# Designing an antibody Fv against the Mrr restriction system protein

The target is the Mrr restriction system protein of Planctomyces sp. SH-PL62, or possibly one domain of it. Its site consists of two loops and the helical surface beside them.

Target sequence: MRATAEELLSRLRTCSPGFFESVVVRLLMAMGYGGVAGHGSVTGKAGDGGIDGVIRQDKLGLDVVCIQAKRWDGPVGRPVVQQFVGSMDYYRARKGVILTTSTFTRDGADYIQRIEGKKVVLVDGDRLAELMIEHDLGVTTTKTYALKDVSNDFFEEDGA

Starting Fv: VH: EVQLVESGGGLVQPGGSLRLSCAASGFTFSKYLMTWVRQAPGKGLEWVSYIGSDGDQIYYADSVKGRFTISRDNSKNTLYLQMNSLRAEDTAVYYCARGTQRPPFLAFAVWGQGTLVTVSS VL: DIQMTQSPSSLSASVGDRVTITCQASQDINKKLNWYQQKPGKAPKLLIYDATKLQTGVPSRFSGSGSGTDFTFTISSLQPEDIATYYCQQTDSDTVTFGQGTKVEIK

Modelled complex:
């Protein structure tokens, strides 16, 4: 699994930023964000100061999750995180996720601890790869093993 | 062969300007974070600035903020440092260095030979 | 900014001696610390990253340890070619900070 995760991240770091943004939205949808009632979209450059996509959790768009996707070969710092949080106001969003193929600095992570009224989750490269593998995005299954145990119900002999 | 070659150093008056260049070869420049580190004569290493691979993750040391501008041109495989309002304490050898493609990204295993900037009346 | 304080500022030792250099961070930086060697007139060379991991091609007599605020760099058996100044570097914050350096000489 670690070799698969490292190859997955390597491939993500070489893809276009637009493709990476679409992969991230697809991942969140696969995780259940947006559900049946909503949908996700890549916003691109909608004057948003770092918001790359939104997921509308309901059909009317009253509950949105803002997404920033950073395909970087360097750590994501506080200015990026702070700009994202400020830009969430354009969508009137209280929920956000920043995902990267890299890492976050302590300054970036600490900033999240200080904000009020919004919930922002930081997903680094290791966690991103783990989530993609868990949800079968960008990977294929080569072999499956089933672990089996004895059924207590089968051996239940009550005369009832 | 992976190489970084700095140029543009020289003698300049206080208050003057210089632009340093760092020419990269032997690797895919556009995939790497790049940095400038300086060293005053007889002194230790001082980080100046770094710039992300796409050119939009830019950080400066407090000592140069507002006076220096880091930039890059990925089509020319070149890193730049525009130095304005130069002071005597900016006198140093300026090195460019390359980050890594995985954590820790700010570990610099590839360095140029440096270019000397002298700020003197 | 995170301040990095090295000790000692200089030392002299004999060939074959064990040499120990310390680096103290002004706040907890976990293991986000690198060590560099710089010989006179040359660019720095990365020796150790993430406090303990040896860079490819670096001799095994070099090692690093520590976490949090206190870090140690060790040369297990000093060689003549190890005459240099050694620097620690933190990578935990948005900015980068080097220690002041430790000059190592042969007696």
């Amino acid at each position: 699994m670690r070799a698969t995760a490292e190859e997955l991240l390597s491939r993500l770091r070489t893809c276009s930023p637009g493709f990476f943004e679409s992969v991230v939205v697809r991942l969140l949808m696969a995780m259940g964000y947006g559900g049946v009632a909503g949908h996700g979209s890549v916003t691109g450059k909608a004057g948003d100061g770092g918001i790359d996509g939104v997921i509308r959790q309901d059909k009317l768009g009253l509950d949105v999750v803002c997404i920033q996707a950073k395909r970087w070969d360097g750590p994501v710092g506080r200015p990026v995180v702070q700009q994202f949080v400020g830009s969430m106001d354009y969508y009137r969003a209280r929920k956000g996720v920043i995902l990267t193929t890299s890492t976050f600095t302590r300054d970036g992570a600490d900033y999240i601890q200080r904000i009020e009224g919004k919930k922002v989750v930081l997903v680094d490269g290791d966690r991103l790869a783990e989530l993609m593998i868990e949800h079968d995005l960008g990977v294929t299954t080569t072999k499956t093993y089933a672990l089996k145990d004895v059924s207590n119900d089968f051996f239940e002999e009550d005369g009832a | 062969e992976v190489q970084l070659v700095e140029s543009g150093g020289g003698l300049v008056q206080p208050g003057g300007s210089l632009r340093l260049s760092c020419a990269a070869s032997g690797f895919t420049f556009s995939k790497y974070l790049m940095t400038w580190v300086r060293q005053a004569p007889g002194k230790g290493l001082e980080w100046v600035s770094y710039i992300g691979s796409d050119g939009d993750q830019i950080y400066y040391a407090d000592s140069v903020k507002g006076r220096f501008t880091i930039s890059r041109d990925n089509s020319k495989n070149t890193l730049y440092l525009q130095m304005n309002s130069l002071r005597a304490e900016d006198t140093a050898v300026y090195y460019c260095a390359r980050g890594t493609q995985r954590p820790p990204f700010l570990a610099f295993a590839v360095w140029g030979q440096g270019t000397l900037v002298t700020v003197s009346s | 900014d995170i301040q990095m304080t090295q000790s000692p500022s200089s030392l002299s030792a004999s060939v074959g001696d064990r040499v120990t250099i310390t680096c103290q961070a002004s706040q907890d930086i976990n293991k986000k610390l690198n060590w560099y060697q710089q010989k006179p007139g040359k660019a720095p060379k990365l020796l150790i990253y993430d406090a303990t991991k040896l860079q490819t091609g670096v001799p095994s007599r070099f090692s690093g340890s520590g976490s949090g605020t206190d870090f140690t760099f060790t040369i297990s058996s000093l060689q003549p070619e190890d005459i240099a100044t050694y620097y620690c570097q933190q990578t935990d914050s948005d900015t980068v900070t080097f220690g002041q350096g430790t000059k190592v000489e042969i007696k």

Binder residues are marked VH or VL, and residues without a prefix belong to the target. Numbering runs sequentially along each chain. All structures and outcomes here are predictions rather than measurements, and real binding may differ.

The starting design sits mainly on the loops around D73 and T105. VH Q57 and VH Y59 hydrogen-bond to the backbone of P75 and G77 respectively, while VH F105 and VH L106 rest against P75. VL D92 forms a salt bridge with R106, and VL D94 reaches both loops.

## CDR-H2 and the VL contacts

The first design combines VH S53→Y, VH L106→F and VL K32→M, and is strongly disfavored by the calculation. Originally, VH S53 grazes D73, VH L106 lies against P75, and VL K32 just reaches F104. The variant has no reliable pose, so its contacts are unknown. The larger rings may crowd the D73 loop, but no single mutation can be blamed.

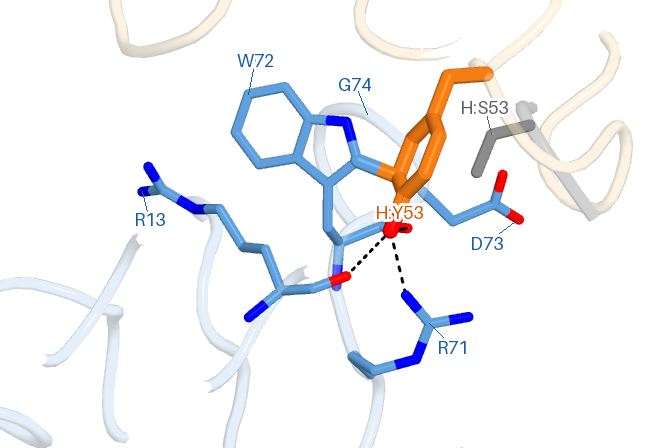
VH S53→Y beside R13 and R71 to G74, with the old side chain gray, the new one orange and target residues blue. Only one of the repeated predictions is pictured each time, with dashes for its possible hydrogen bonds; the text goes by what most predictions agree on, which may be fewer bonds.

With VH D56→R, VL S93→F and VL D94→N, the modelled interface deteriorates sharply. The first two positions make only marginal contacts, whereas VL D94 hydrogen-bonds to T105, D107 and the backbone of R78. Asparagine would remove a negative charge close to D107, but could also disturb this network. The variant cannot be placed with confidence, and the start remains the running best.

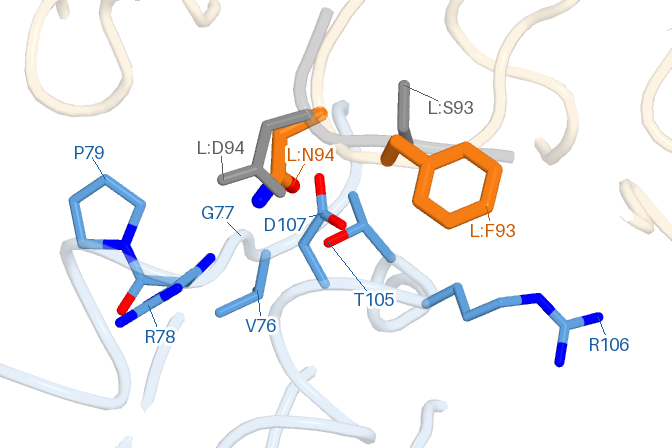
VL D94→N and VL S93→F, laid onto the earlier pose, near V76 to P79 and T105 to D107.

## CDR-H3 and its surroundings

VH T100→K leaves the modelled interface about as good as before. Threonine only brushes D73, and lysine finds no lasting partner. A positive charge near an acidic residue does not guarantee a salt bridge, and the mutation is dropped.

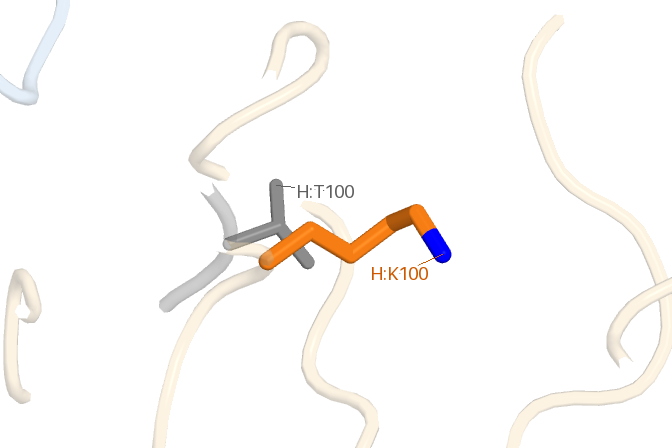
VH T100→K, with no target residue close enough to be drawn.

VH F105→L is disfavored by the calculation. Phenylalanine covers D73, G74, P75 and S102, while leucine keeps only G74 and S102. A broad, flat ring probably fits this loop surface better than a smaller branched side chain. A new hydrogen bond from the VH Q101 backbone to R13 does not compensate, so phenylalanine stays.

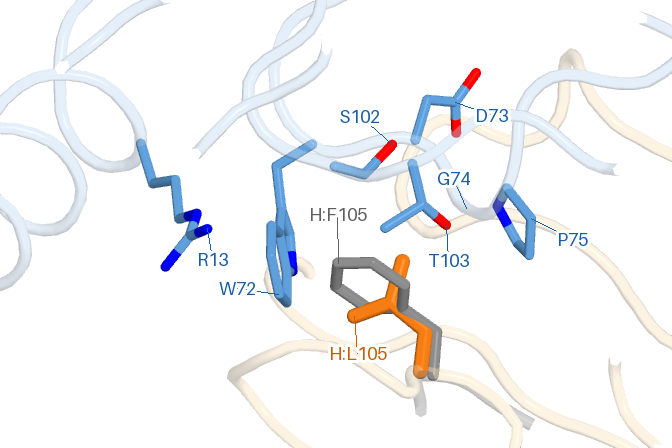
VH F105→L with R13, W72 to P75, S102 and T103.

The calculation is indifferent to VH R102→E. Arginine lies at the edge of contact with E6 and R13, and glutamate is just as loosely placed near S10 and R13. That looseness may explain why reversing the charge matters so little. The running best keeps arginine.

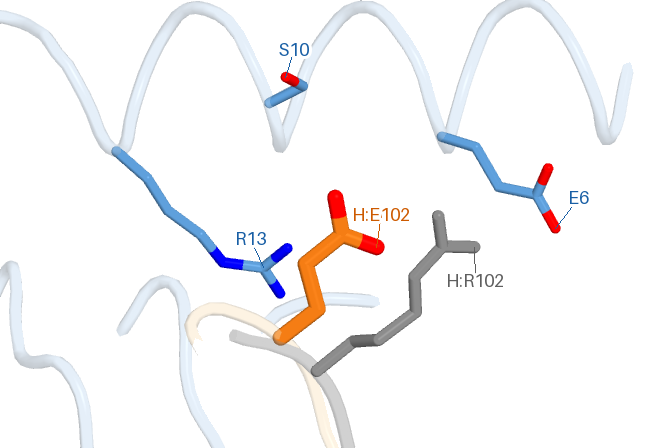
VH R102→E near E6, S10 and R13.

Together, VH Q101→W, VH R102→Y and VL D94→E bring no net change. Where glutamine skims R13 and D73, VH W101 leans on S10 and hydrogen-bonds to R13 through its backbone. VH Y102 stays peripheral. VL E94 keeps contact with G77, losing both the aspartate's hydrogen bonds and its close approach to the like-charged D107.

The pose also shifts. VH L33 meets D73 and VH Q57 engages G74, while VH Y59 loses its G77 hydrogen bond and P79 contact, and VH F105 leaves G74. Gains and losses appear to cancel, and the start is still the running best.

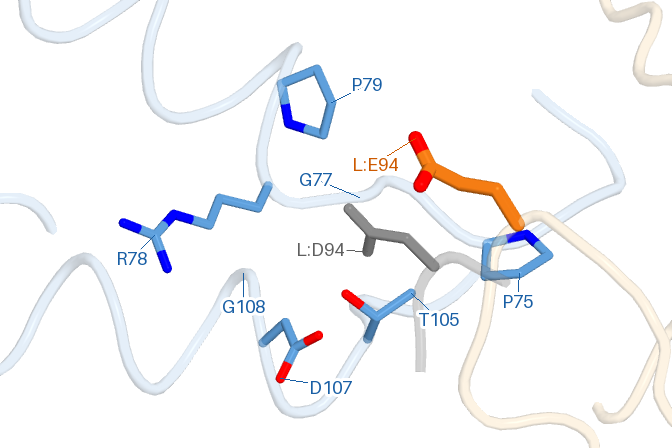
VL D94→E among G77, R78, T105 and D107.

## CDR-H1 and CDR-H2 along the D73 loop

VH K31→Q is neither favored nor disfavored. Lysine lightly contacts T14 and D73, and glutamine retains only a faint contact with D73. VL K32 gains a hydrogen bond to the F104 backbone without evident benefit, and the mutation is not kept.

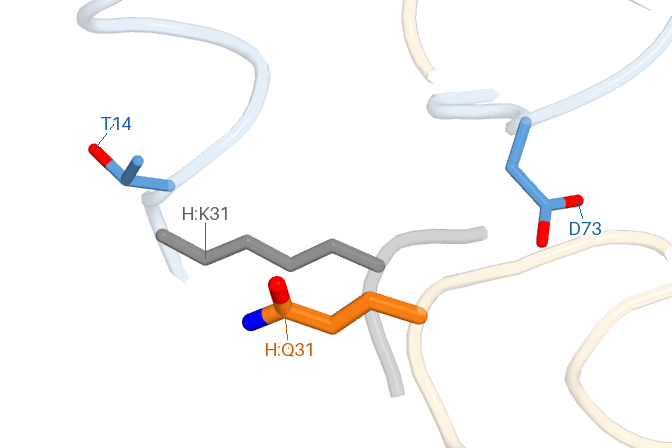
VH K31→Q near T14 and D73.

With VH S53→H, VH Q101→W and VL D94→E, the modelled interface improves. Serine hardly reaches D73, but VH H53 lies against both R13 and D73, hydrogen-bonding to the backbone of R13 and, through side chain and backbone, to D73. Histidine's compact ring can donate and accept hydrogen bonds, which seems well suited to this polar junction of helix and loop.

VH W101 now rests on E6, and VL E94 trades the aspartate's hydrogen bonds for simple contact with G77 and T105. As the pose shifts, VH K31 engages R13 and T14, and VH L33 meets D73. VH Y59 again loses its G77 hydrogen bond and P79 contact, and VH F105 leaves G74.

The earlier design containing VH W101 and VL E94 makes no headway, which points toward the histidine. However, that design also carries VH Y102, so the comparison does not isolate it. All three mutations pass into the new running best.

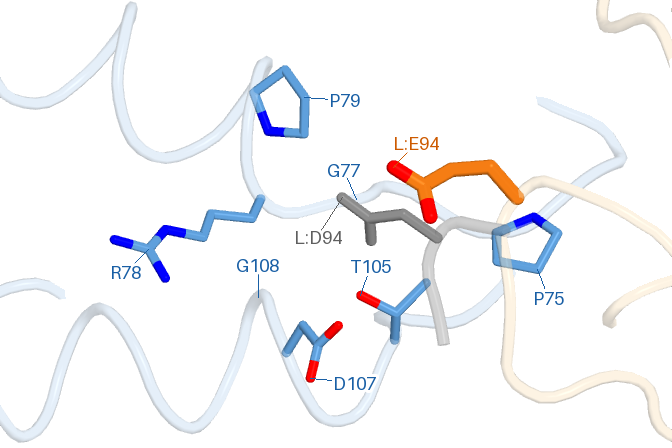
VL D94→E with G77 to P79, T105 and D107.

VH D56→L makes little difference to this running best. Aspartate sits at the fringe of R71 and W72, and leucine holds no stable contact. Elsewhere, VH Q57 gains a hydrogen bond to the D73 backbone and VH R102 a salt bridge with D126. The contacts do not explain why these additions bring no benefit, and aspartate stays.

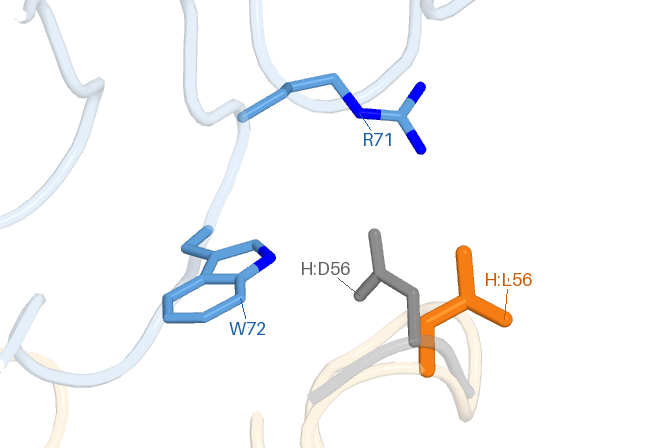
VH D56→L beside R71 and W72.

The combination of VH Y32→K, VH H53→N and VH D56→Y is heavily disfavored. VH Y32 and VH D56 make only glancing contacts, whereas VH H53 links R13 to D73. Asparagine may be too small to maintain that link, but with no dependable pose and three simultaneous mutations, the cause is uncertain. None is retained.

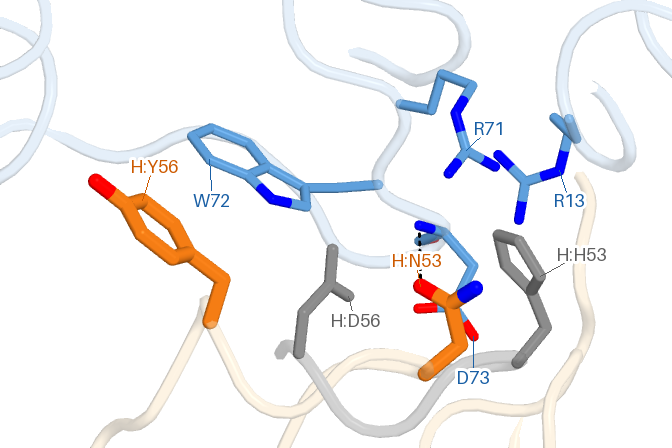
VH H53→N and VH D56→Y near R13, R71, W72 and D73.

VH L33→A is favored by the calculation and joins the running best. Alanine contacts D73 just as leucine does, so the differences lie elsewhere. VH Q57 gains a hydrogen bond to the D73 backbone, and VH W101 settles against S10 with a backbone hydrogen bond. In exchange, VH R102 loses a salt bridge with E6, VH P103 leaves S102, and VH L106 leaves P75. The smaller side chain plausibly gives the neighboring binder loops room to seat more closely.

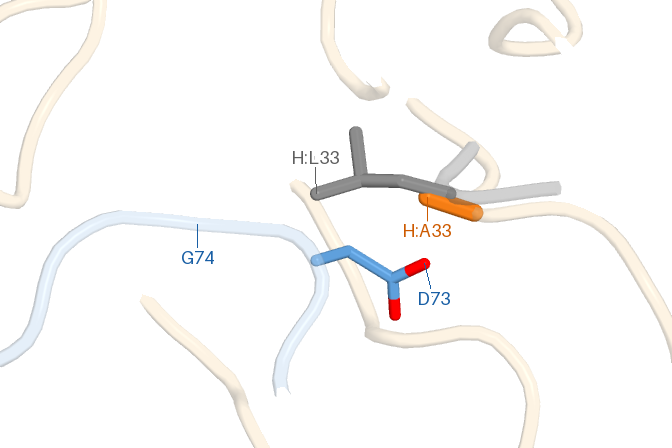
VH L33→A beside D73 and G74.

## CDR-L3 and the T105 loop

After VL D92→M, the modelled interface is essentially unchanged in quality. In the running best, the aspartate no longer has its original salt bridge and only skirts P75 and T105. Methionine also brushes F104 and R106 but makes no firm contact, and it is not carried forward.

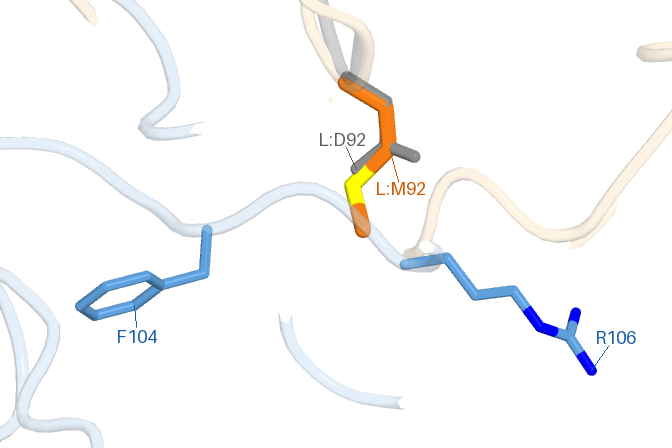
VL D92→M near F104 and R106.

## CDR-H3 and the N-terminal helix

With VH Q57→S, VH W101→A and VH P103→K, the modelled interface deteriorates severely. All three original residues are well engaged: VH Q57 hydrogen-bonds to the backbone from D73 to P75, VH W101 lies along the helix, and VH P103 sits against E6 and L9. Shortening the first two and replacing the rigid proline probably weakens the fit to loop and helix alike. No trustworthy pose emerges, so the effects cannot be separated, and the running best stands.

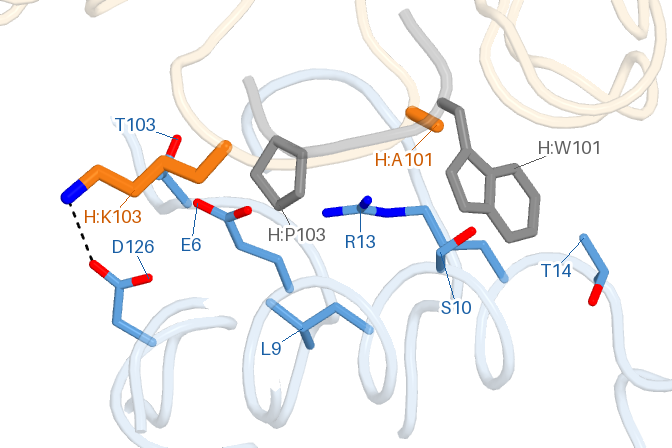
VH W101→A and VH P103→K with E6, L9, S10, R13 and T14.

The calculation disfavors VH W101→H. Tryptophan spreads over S10, R11 and T14, hydrogen-bonds to E7, and uses its backbone to bond with S10 and R13. Histidine preserves only the backbone bond to S10, and the returning salt bridge between VH R102 and E6 does not make up the loss. The larger indole ring appears necessary to span successive turns of the helix.

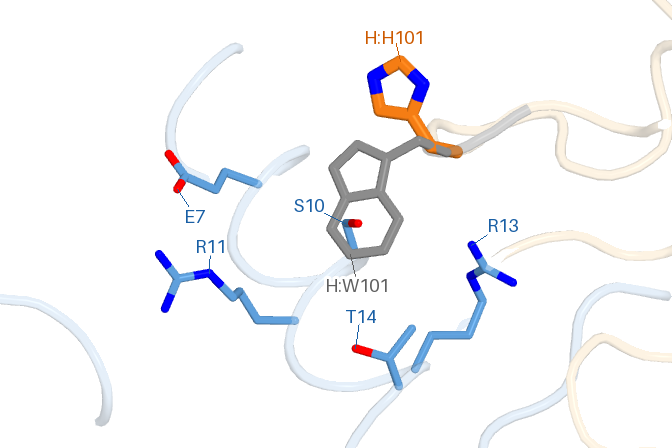
VH W101→H beside E7, S10, R11, R13 and T14.

## The whole interface

The best design overall carries VH L33→A, VH S53→H, VH Q101→W and VL D94→E. It is strongly favored over the start, and its interface is predicted with confidence.

Final Fv: VH: EVQLVESGGGLVQPGGSLRLSCAASGFTFSKYAMTWVRQAPGKGLEWVSYIGHDGDQIYYADSVKGRFTISRDNSKNTLYLQMNSLRAEDTAVYYCARGTWRPPFLAFAVWGQGTLVTVSS VL: DIQMTQSPSSLSASVGDRVTITCQASQDINKKLNWYQQKPGKAPKLLIYDATKLQTGVPSRFSGSGSGTDFTFTISSLQPEDIATYYCQQTDSETVTFGQGTKVEIK

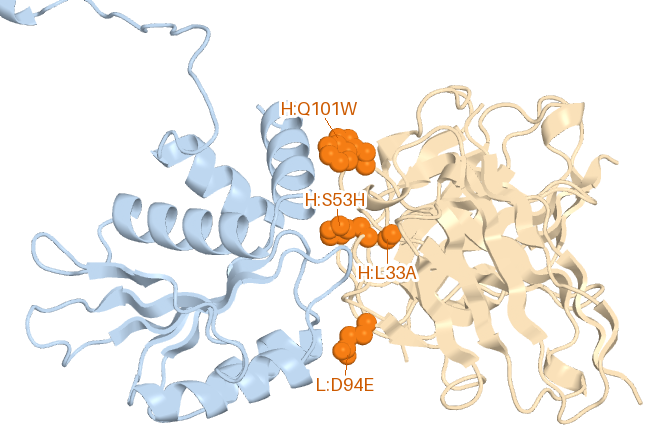
The final complex, with the target pale blue, the binder pale orange and side chains that differ from the start as orange spheres.

The predictions favor a binder that holds the N-terminal helix and the D73 loop together. Single mutations support large aromatic rings at VH W101 and VH F105, and a small side chain at VH A33. A polar ring at VH H53, a long hydrogen-bonding side chain at VH Q57 and a compact one at VH P103 also carry the modelled interface, although they are tested only in combinations.

At the rim, VH D54 pairs with R71, VL D28 with R106, and VL K53 with E6, despite the like-charged R2 nearby. VL E94 touches G77, but its own contribution is unresolved.

The predictions argue against shrinking the CDR-H3 aromatics, restoring leucine's bulk at VH position 33, or replacing several engaged residues at once. They show little to gain from single mutations at positions that only graze the target.